A tryptophan in the C-terminal tail was the most distinctive residue of the site on this target, an MIP18 family-like domain-containing protein from the Asgard group. The site also held two glutamates, a glutamine and a hydrophobic stretch of helix. The binder was a nanobody (VHH), numbered here sequentially along its chain rather than by an antibody scheme. All structures and binding changes came from computation, and none was measured at the bench.

Target sequence: MTPEISLSKENVEKAIKEVMHPEITMSLVDLGIATVKEVNNNKVLFEIAIPFPQVPELIINIFKRDLTAAVKKDFPVATIDFTLRIMTEEEQQRFLKSEQENWKGL

Starting nanobody: QVQLQESGGGLVQAGGSLRLSCAASGRTDRILAMGWFRQAPGKEREFVAAVRFFSGSTYNADSVKGRFTISRDNAKNTVSLQMNSLKPEDTAVYYCAARAFREDSPSELDYWGQGTQVTVSS

Structure prediction before any mutation:
């Protein structure tokens, strides 16, 4: 018998906490890229904060794919949606410091 | 598929300067970072400098910090390495390299140029 885990903001945050950036040795959550905005009635809304407007759509789609896979591992019936914004100047400064310190390199 | 072409190598006296260029062609919309490695005879290839394409962040090996500056032309898929205060120890073949995104795996997909010789005479 497998324990049932209910869909909640806390459980979604736990599920995605180890979803990593493809180039930086930090999670999307720790970089300030991914935030759980709402969890209602099997629906999850993520906010993706883009550090720069030039980030390619392919990279944004990787973020969406990996966040979705992490949630659906534990909650296969969940419906996942995303909203996008550009990081604030303060968020960008923190992101750049994290990038400088943790980029995987060439 | 990305192709990289270096230019700007040559012979220079110690204390002099050179500027290397690397032009990328092909599927350049997937390039995430470009940079330079060098290899002296009998030594392993070593990292020199890199720039991330979308943040503009730059990285330099300690051995060249303060002397070499990597830059990207925002309108072109070209990176340059300005090399100042050159020393005989900088003598090497310099290779342009690029890391690009792959759809099926975000892990390594490296592209390399053919290399350009830099010789610093004392």

In the starting model, the nanobody's A33, A50, R52 and Y59 surrounded the target's W103, while its F37, A50 and R99 met the target's terminal L106. Binder R52 formed salt bridges with target E23 and E99, and binder R30, L32 and F101 lay along the target helix bearing L58, I59 and I62. Each trial was compared with the reference, the best design up to that point, and mutations were carried forward only where stated.

Trial 1, D29E in CDR1, was predicted to be neutral. Neither the aspartate nor the glutamate kept up a contact with the target, so lengthening the side chain while preserving its charge probably had little to act on.

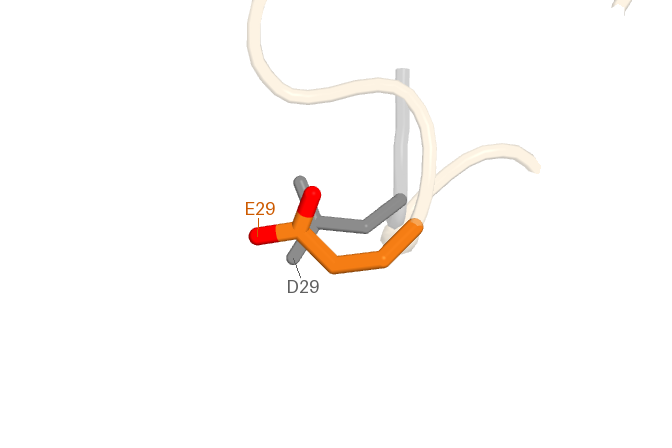
D29E, with no target residue near enough to draw; close-ups show the old side chain in gray, the new one in orange and target residues in blue. Each close-up shows one of several predicted models, with close polar atoms joined by dashes; only those that persist from model to model count as bonds in the text.

In trial 2, R99L in CDR3 greatly reduced predicted binding. The arginine had rested against target L106, and with leucine the nanobody could not be placed reliably. Arginine's long reach or its charged tip may have mattered beside the end of the target chain.

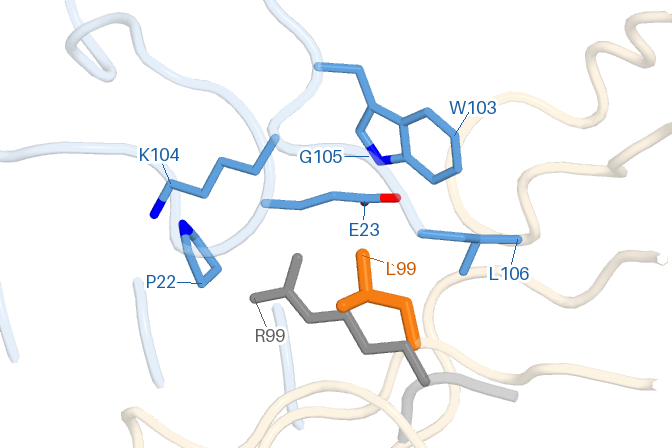
R99L with target P22, E23 and W103 to L106.

Trial 3 introduced L32H in CDR1 and was strongly disfavored by the calculation. The leucine had packed against target E23 and I59, whereas the variant had no dependable binding geometry. A flat, polar ring was probably a poor substitute for an aliphatic side chain next to the isoleucine.

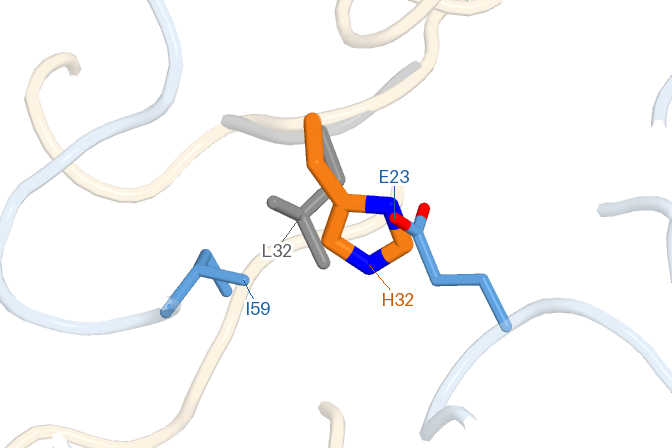
L32H, laid onto the earlier design's pose, with target E23 and I59.

Trial 4 combined L32F with T58N in CDR2 and was predicted to bind worse. The phenylalanine kept target E23 but lost I59, and the asparagine only grazed target Q100, where the threonine had made a backbone hydrogen bond. Binder F101 gained a contact with target P22. Either mutation could have been responsible, though the lost I59 contact again suggested that rings fitted position 32 poorly.

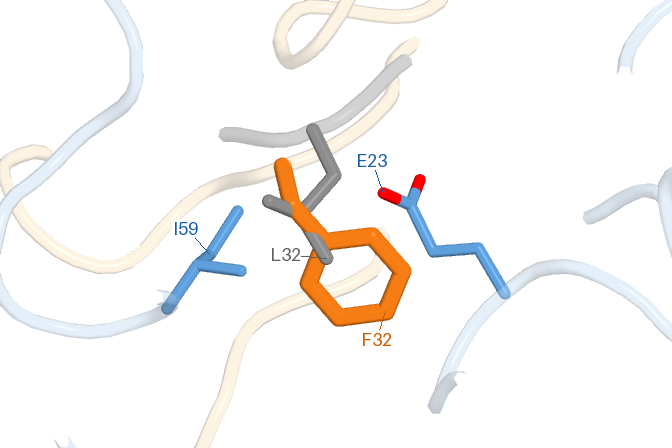
L32F with target E23 and I59.

R99K, in trial 5, was predicted to be highly deleterious. The arginine's contact with target L106 gave way to an uncertain placement of the whole nanobody. Since lysine kept the positive charge, charge alone seemed insufficient, and the broad guanidinium group may have supplied a shape that lysine and leucine both lacked.

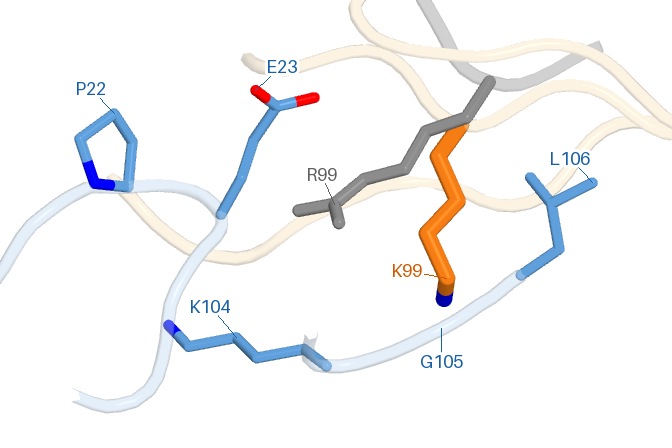
R99K with target P22, E23 and K104 to L106.

Trial 6, G35D in CDR1, was predicted to destabilize the complex severely. The glycine had only brushed target L106, and no convincing arrangement emerged with aspartate. The added side chain may have crowded the leucine and forced a charge into nonpolar surroundings.

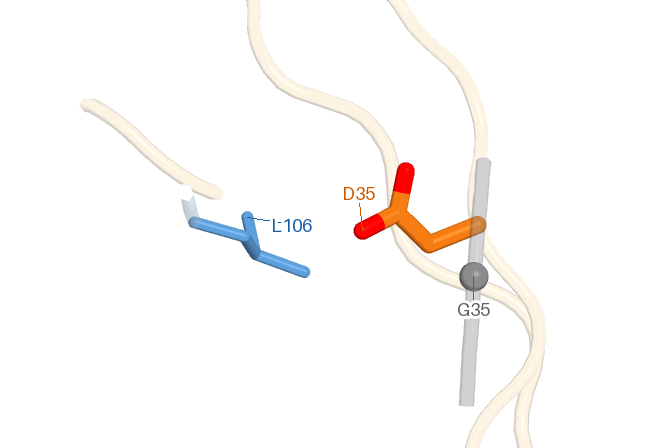
G35D with target L106.

Trial 7 paired R52Y and F54Q in CDR2, and predicted binding fell sharply. The arginine had bridged target E23 and E99 and leaned on W103, while the phenylalanine had touched target P56. The variant could not be positioned with confidence. A charge and a hydrophobic ring had gone together, so their effects could not be separated.

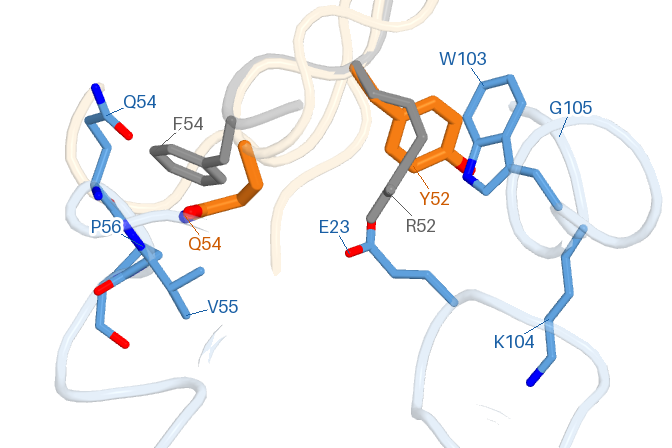
R52Y and F54Q, laid onto the earlier design's pose, with target E23, Q54 to P56 and W103 to G105.

With R52H in trial 8, predicted binding was essentially unchanged. Histidine gave up the salt bridges but hydrogen-bonded to target E23 and still packed on W103. Binder Y59 lost its hydrogen bond to the backbone of target E99. A compact polar ring apparently did enough of the arginine's work, but the reference kept R52.

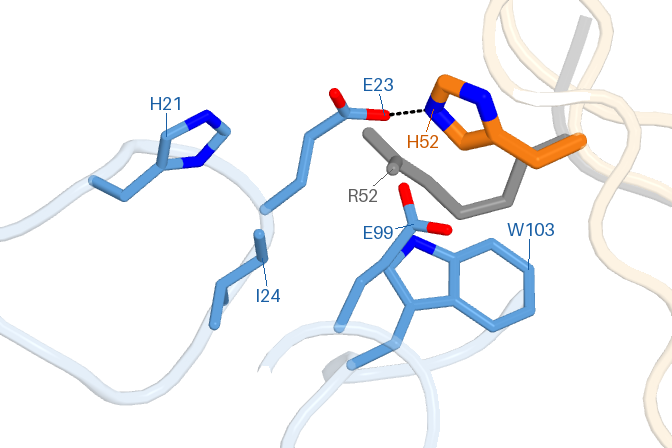
R52H with target H21, E23, I24, E99 and W103.

Trial 9, S57Y in CDR2, was disfavored by the calculation. The serine had hydrogen-bonded to target E99, whereas the tyrosine reached Q100 instead, both bonding to it and packing against it. Binder E103 also picked up target L58. These gains evidently did not make up for losing a short hydroxyl side chain at the glutamate.

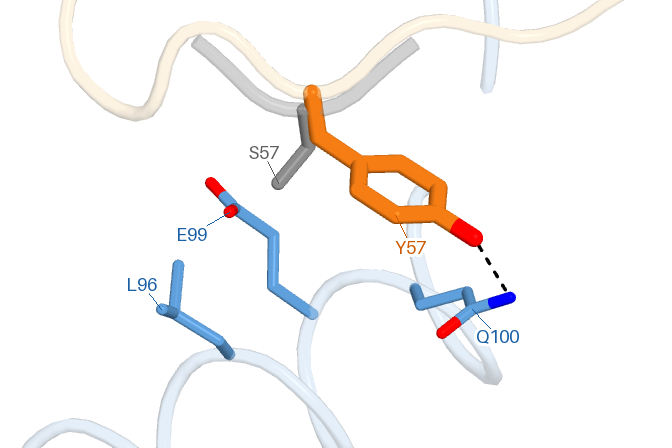
S57Y with target L96, E99 and Q100.

In trial 10, R52W was predicted to bind far worse. No well-defined complex remained to replace the arginine's contacts with target E23, E99 and W103. Given that histidine had been tolerated, the indole's bulk and weaker polarity were likelier causes than the loss of charge alone.

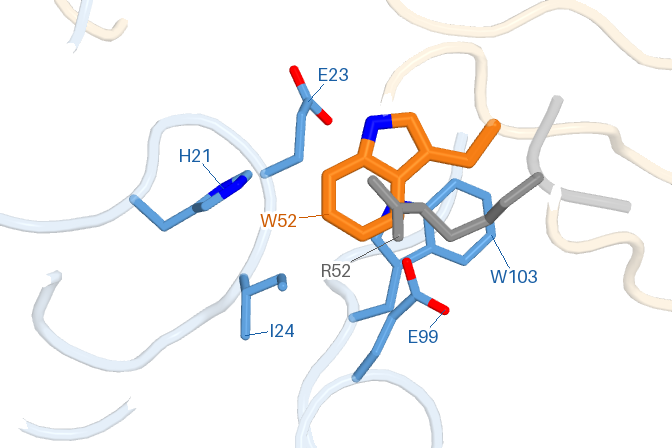
R52W with target H21, E23, I24, E99 and W103.

Trial 11 brought together F101Y and D110L in CDR3 and was predicted to be beneficial. The tyrosine kept target L58 and I62, let go of I59 and added a hydrogen bond to R65. The leucine packed on target L106, where the aspartate had made no lasting contact. Elsewhere, binder F54 moved from target P56 to I33, P51 and F63, binder A33 left W103, and binder R52 lost its salt bridge to E23. The new hydroxyl, the nonpolar partner for L106 and the reseated F54 could all have helped, and neither mutation was tested alone. Both were carried into the new reference.

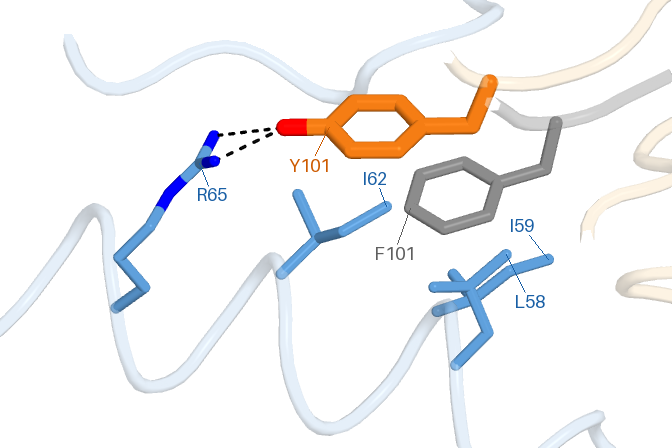
F101Y with target L58, I59, I62 and R65.

F53L in CDR2, trial 12, reduced predicted binding. The phenylalanine had only skimmed target P56, and the leucine made no persistent contact. However, neighboring binder F54 lost target H21, I33 and P51 and met target Q54 instead, while the A33 contact with target W103 and the R52 bridge to target E23 returned. F53 may therefore have acted indirectly, holding the loop so that F54 sat among hydrophobic residues.

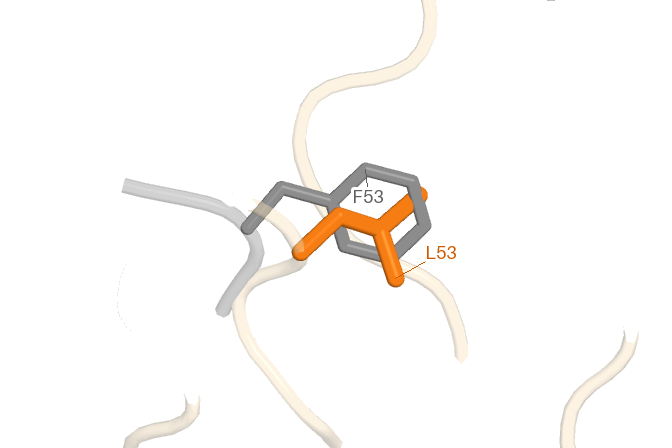
F53L, with the old binder laid onto the new pose and no target residue near enough to draw.

Trial 13, Y59T in CDR2, was predicted to stabilize the complex. In the reference, the tyrosine had simply lain against target Q100. Threonine hydrogen-bonded to that glutamine and packed on target W103, suggesting that a short side chain with both a hydroxyl and a methyl group matched this polar and aromatic pair. The variant became the reference.

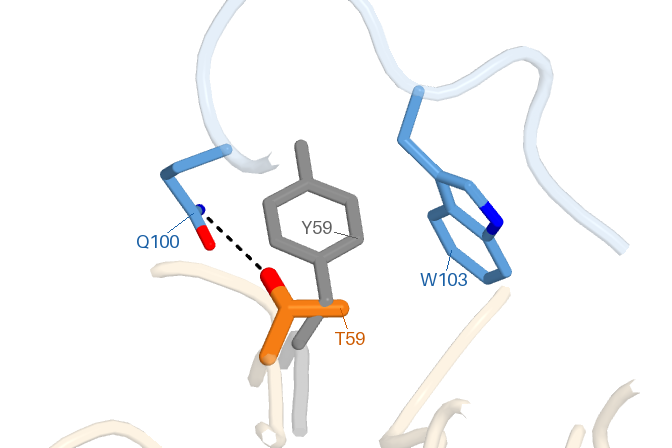
Y59T with target Q100 and W103.

Trial 14 applied R52W to this reference, and the calculation strongly disfavored it. Here the arginine had a salt bridge to target E99, a hydrogen bond to Q100 and packing against W103. Tryptophan once more left the binding mode unresolved, consistent with a site unsuited to a large ring.

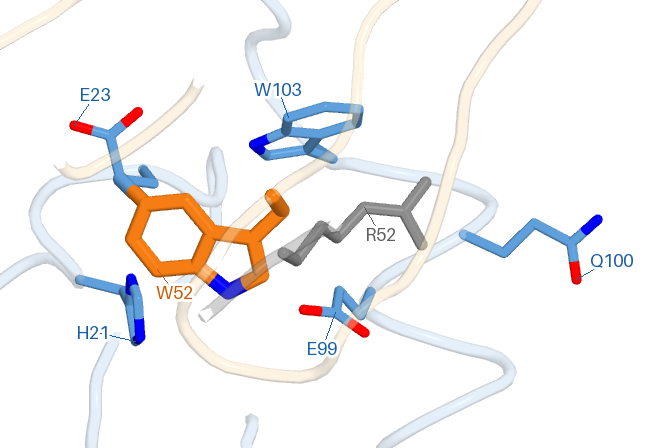
R52W with target H21, E23, E99, Q100 and W103.

Trial 15, R52I with R99L, was predicted to be deleterious. Isoleucine still packed on target E99 and W103 but could make neither of the arginine's polar bonds. The leucine only grazed target E23, G105 and L106. Binder S55 also lost target F52, and binder T59 lost its hydrogen bond to Q100. The penalty could not be assigned to either mutation, and the contacts did not explain why it was milder than for R99L alone in the starting design.

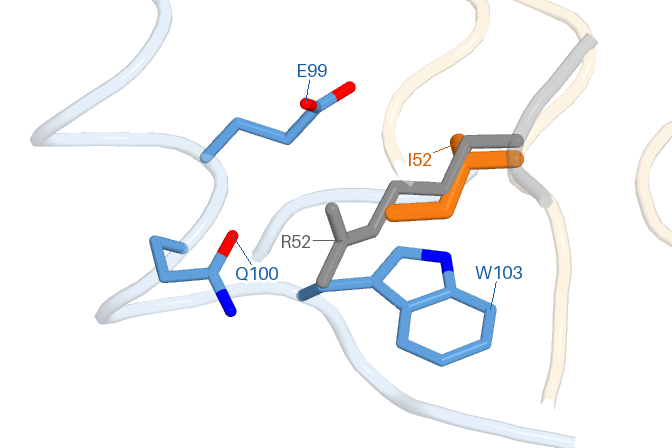
R52I with target E99, Q100 and W103.

Trial 16 combined R30F in CDR1 with F54Y and was predicted to bind worse. Position 30 touched target L58 with either side chain. F54 had nestled among target H21, I33, P51, V55, I59, F63 and F95, but the tyrosine reached only V55 and P56, although binder T58 regained its backbone hydrogen bond to target Q100. The added hydroxyl was plausibly unwelcome in that largely nonpolar pocket, though R30F may have contributed.

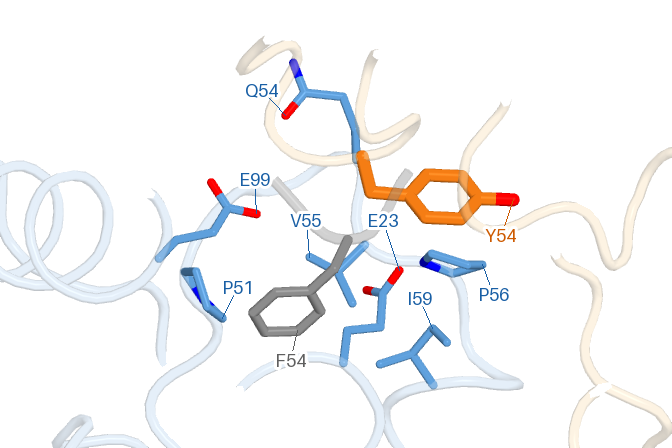
F54Y with target E23, P51, Q54 to P56, I59 and E99.

In trial 17, A50S and T58V in CDR2 lowered predicted binding substantially. Serine touched target W103 and L106 as alanine had, and valine, like threonine, hardly reached target Q100. The losses lay nearby, where binder R52 and T59 both gave up their hydrogen bonds to Q100 and T59 left W103. One or both mutations may have shifted CDR2, but their own contacts did not account for so large an effect.

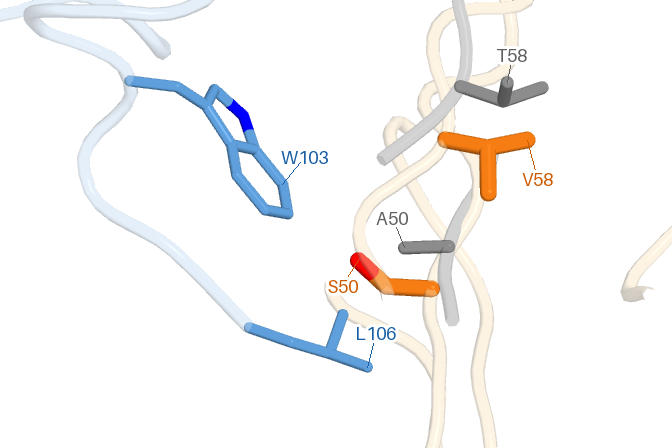
A50S and T58V with target W103 and L106.

Trial 18, R52Y with S55R in CDR2, was predicted to be strongly destabilizing. The original arginine had engaged target E99, Q100 and W103, and the serine had hydrogen-bonded to E99 while touching target F52. The variant lacked a credible docked position. Supplying an arginine at 55 thus did not rescue a large ring at 52, and may have added crowding of its own.

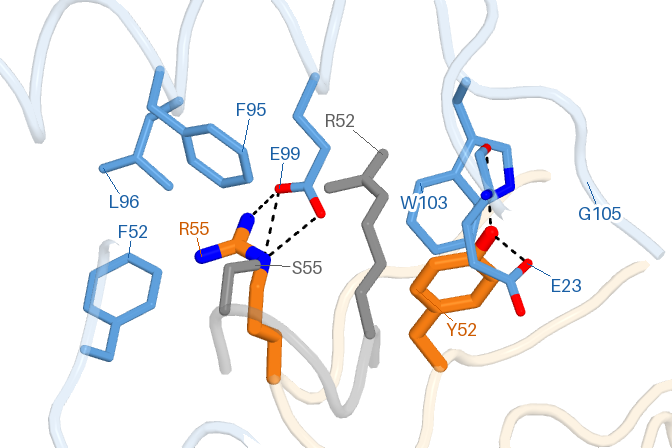
R52Y and S55R with target E23, F52, F95, L96, E99, W103 and G105.

The best design overall was the variant from trial 13, carrying Y59T, F101Y and D110L. It was predicted to bind far better than the start, with moderate confidence in the modelled interface. In its model, binder Y101 packed on target I62, and target R65 formed a salt bridge with binder E103 instead of bonding to the tyrosine.

Final nanobody: QVQLQESGGGLVQAGGSLRLSCAASGRTDRILAMGWFRQAPGKEREFVAAVRFFSGSTTNADSVKGRFTISRDNAKNTVSLQMNSLKPEDTAVYYCAARAYREDSPSELLYWGQGTQVTVSS

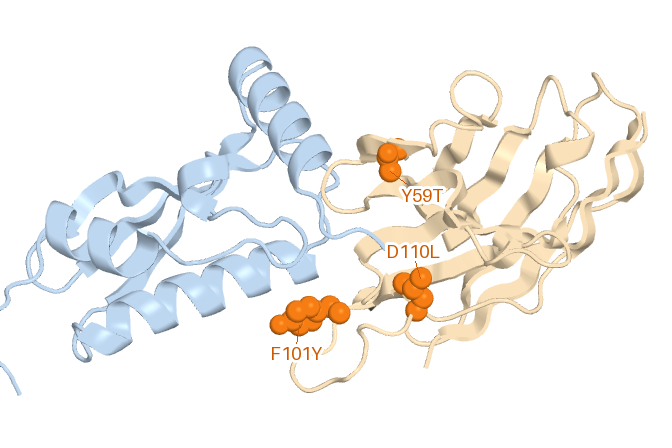
The whole final complex, with the target in pale blue, the binder in pale orange and side chains that differ from the start as orange spheres.

For this target, the predictions favored a binder that enclosed the tail residues W103 and L106, using A50, T59, F37, R99 and L110, with glycine left at 35. The target's E99 and Q100 suited polar partners: arginine at binder position 52 (histidine was tolerated in the starting design), serines at 55 and 57, and threonine at 59. The pocket around target I33, P51 and F63 suited phenylalanine at binder position 54, apparently supported by F53, and the target's L58 to I62 stretch suited leucine at 32 and an aromatic ring at 101. The calculations disfavored large rings at binder positions 52 and 57, rings at 32, an acid at 35, and lysine or leucine at 99. More tentatively, because these changes were tested only in pairs, they argued against added polarity at 50 and 54 and against replacing T58.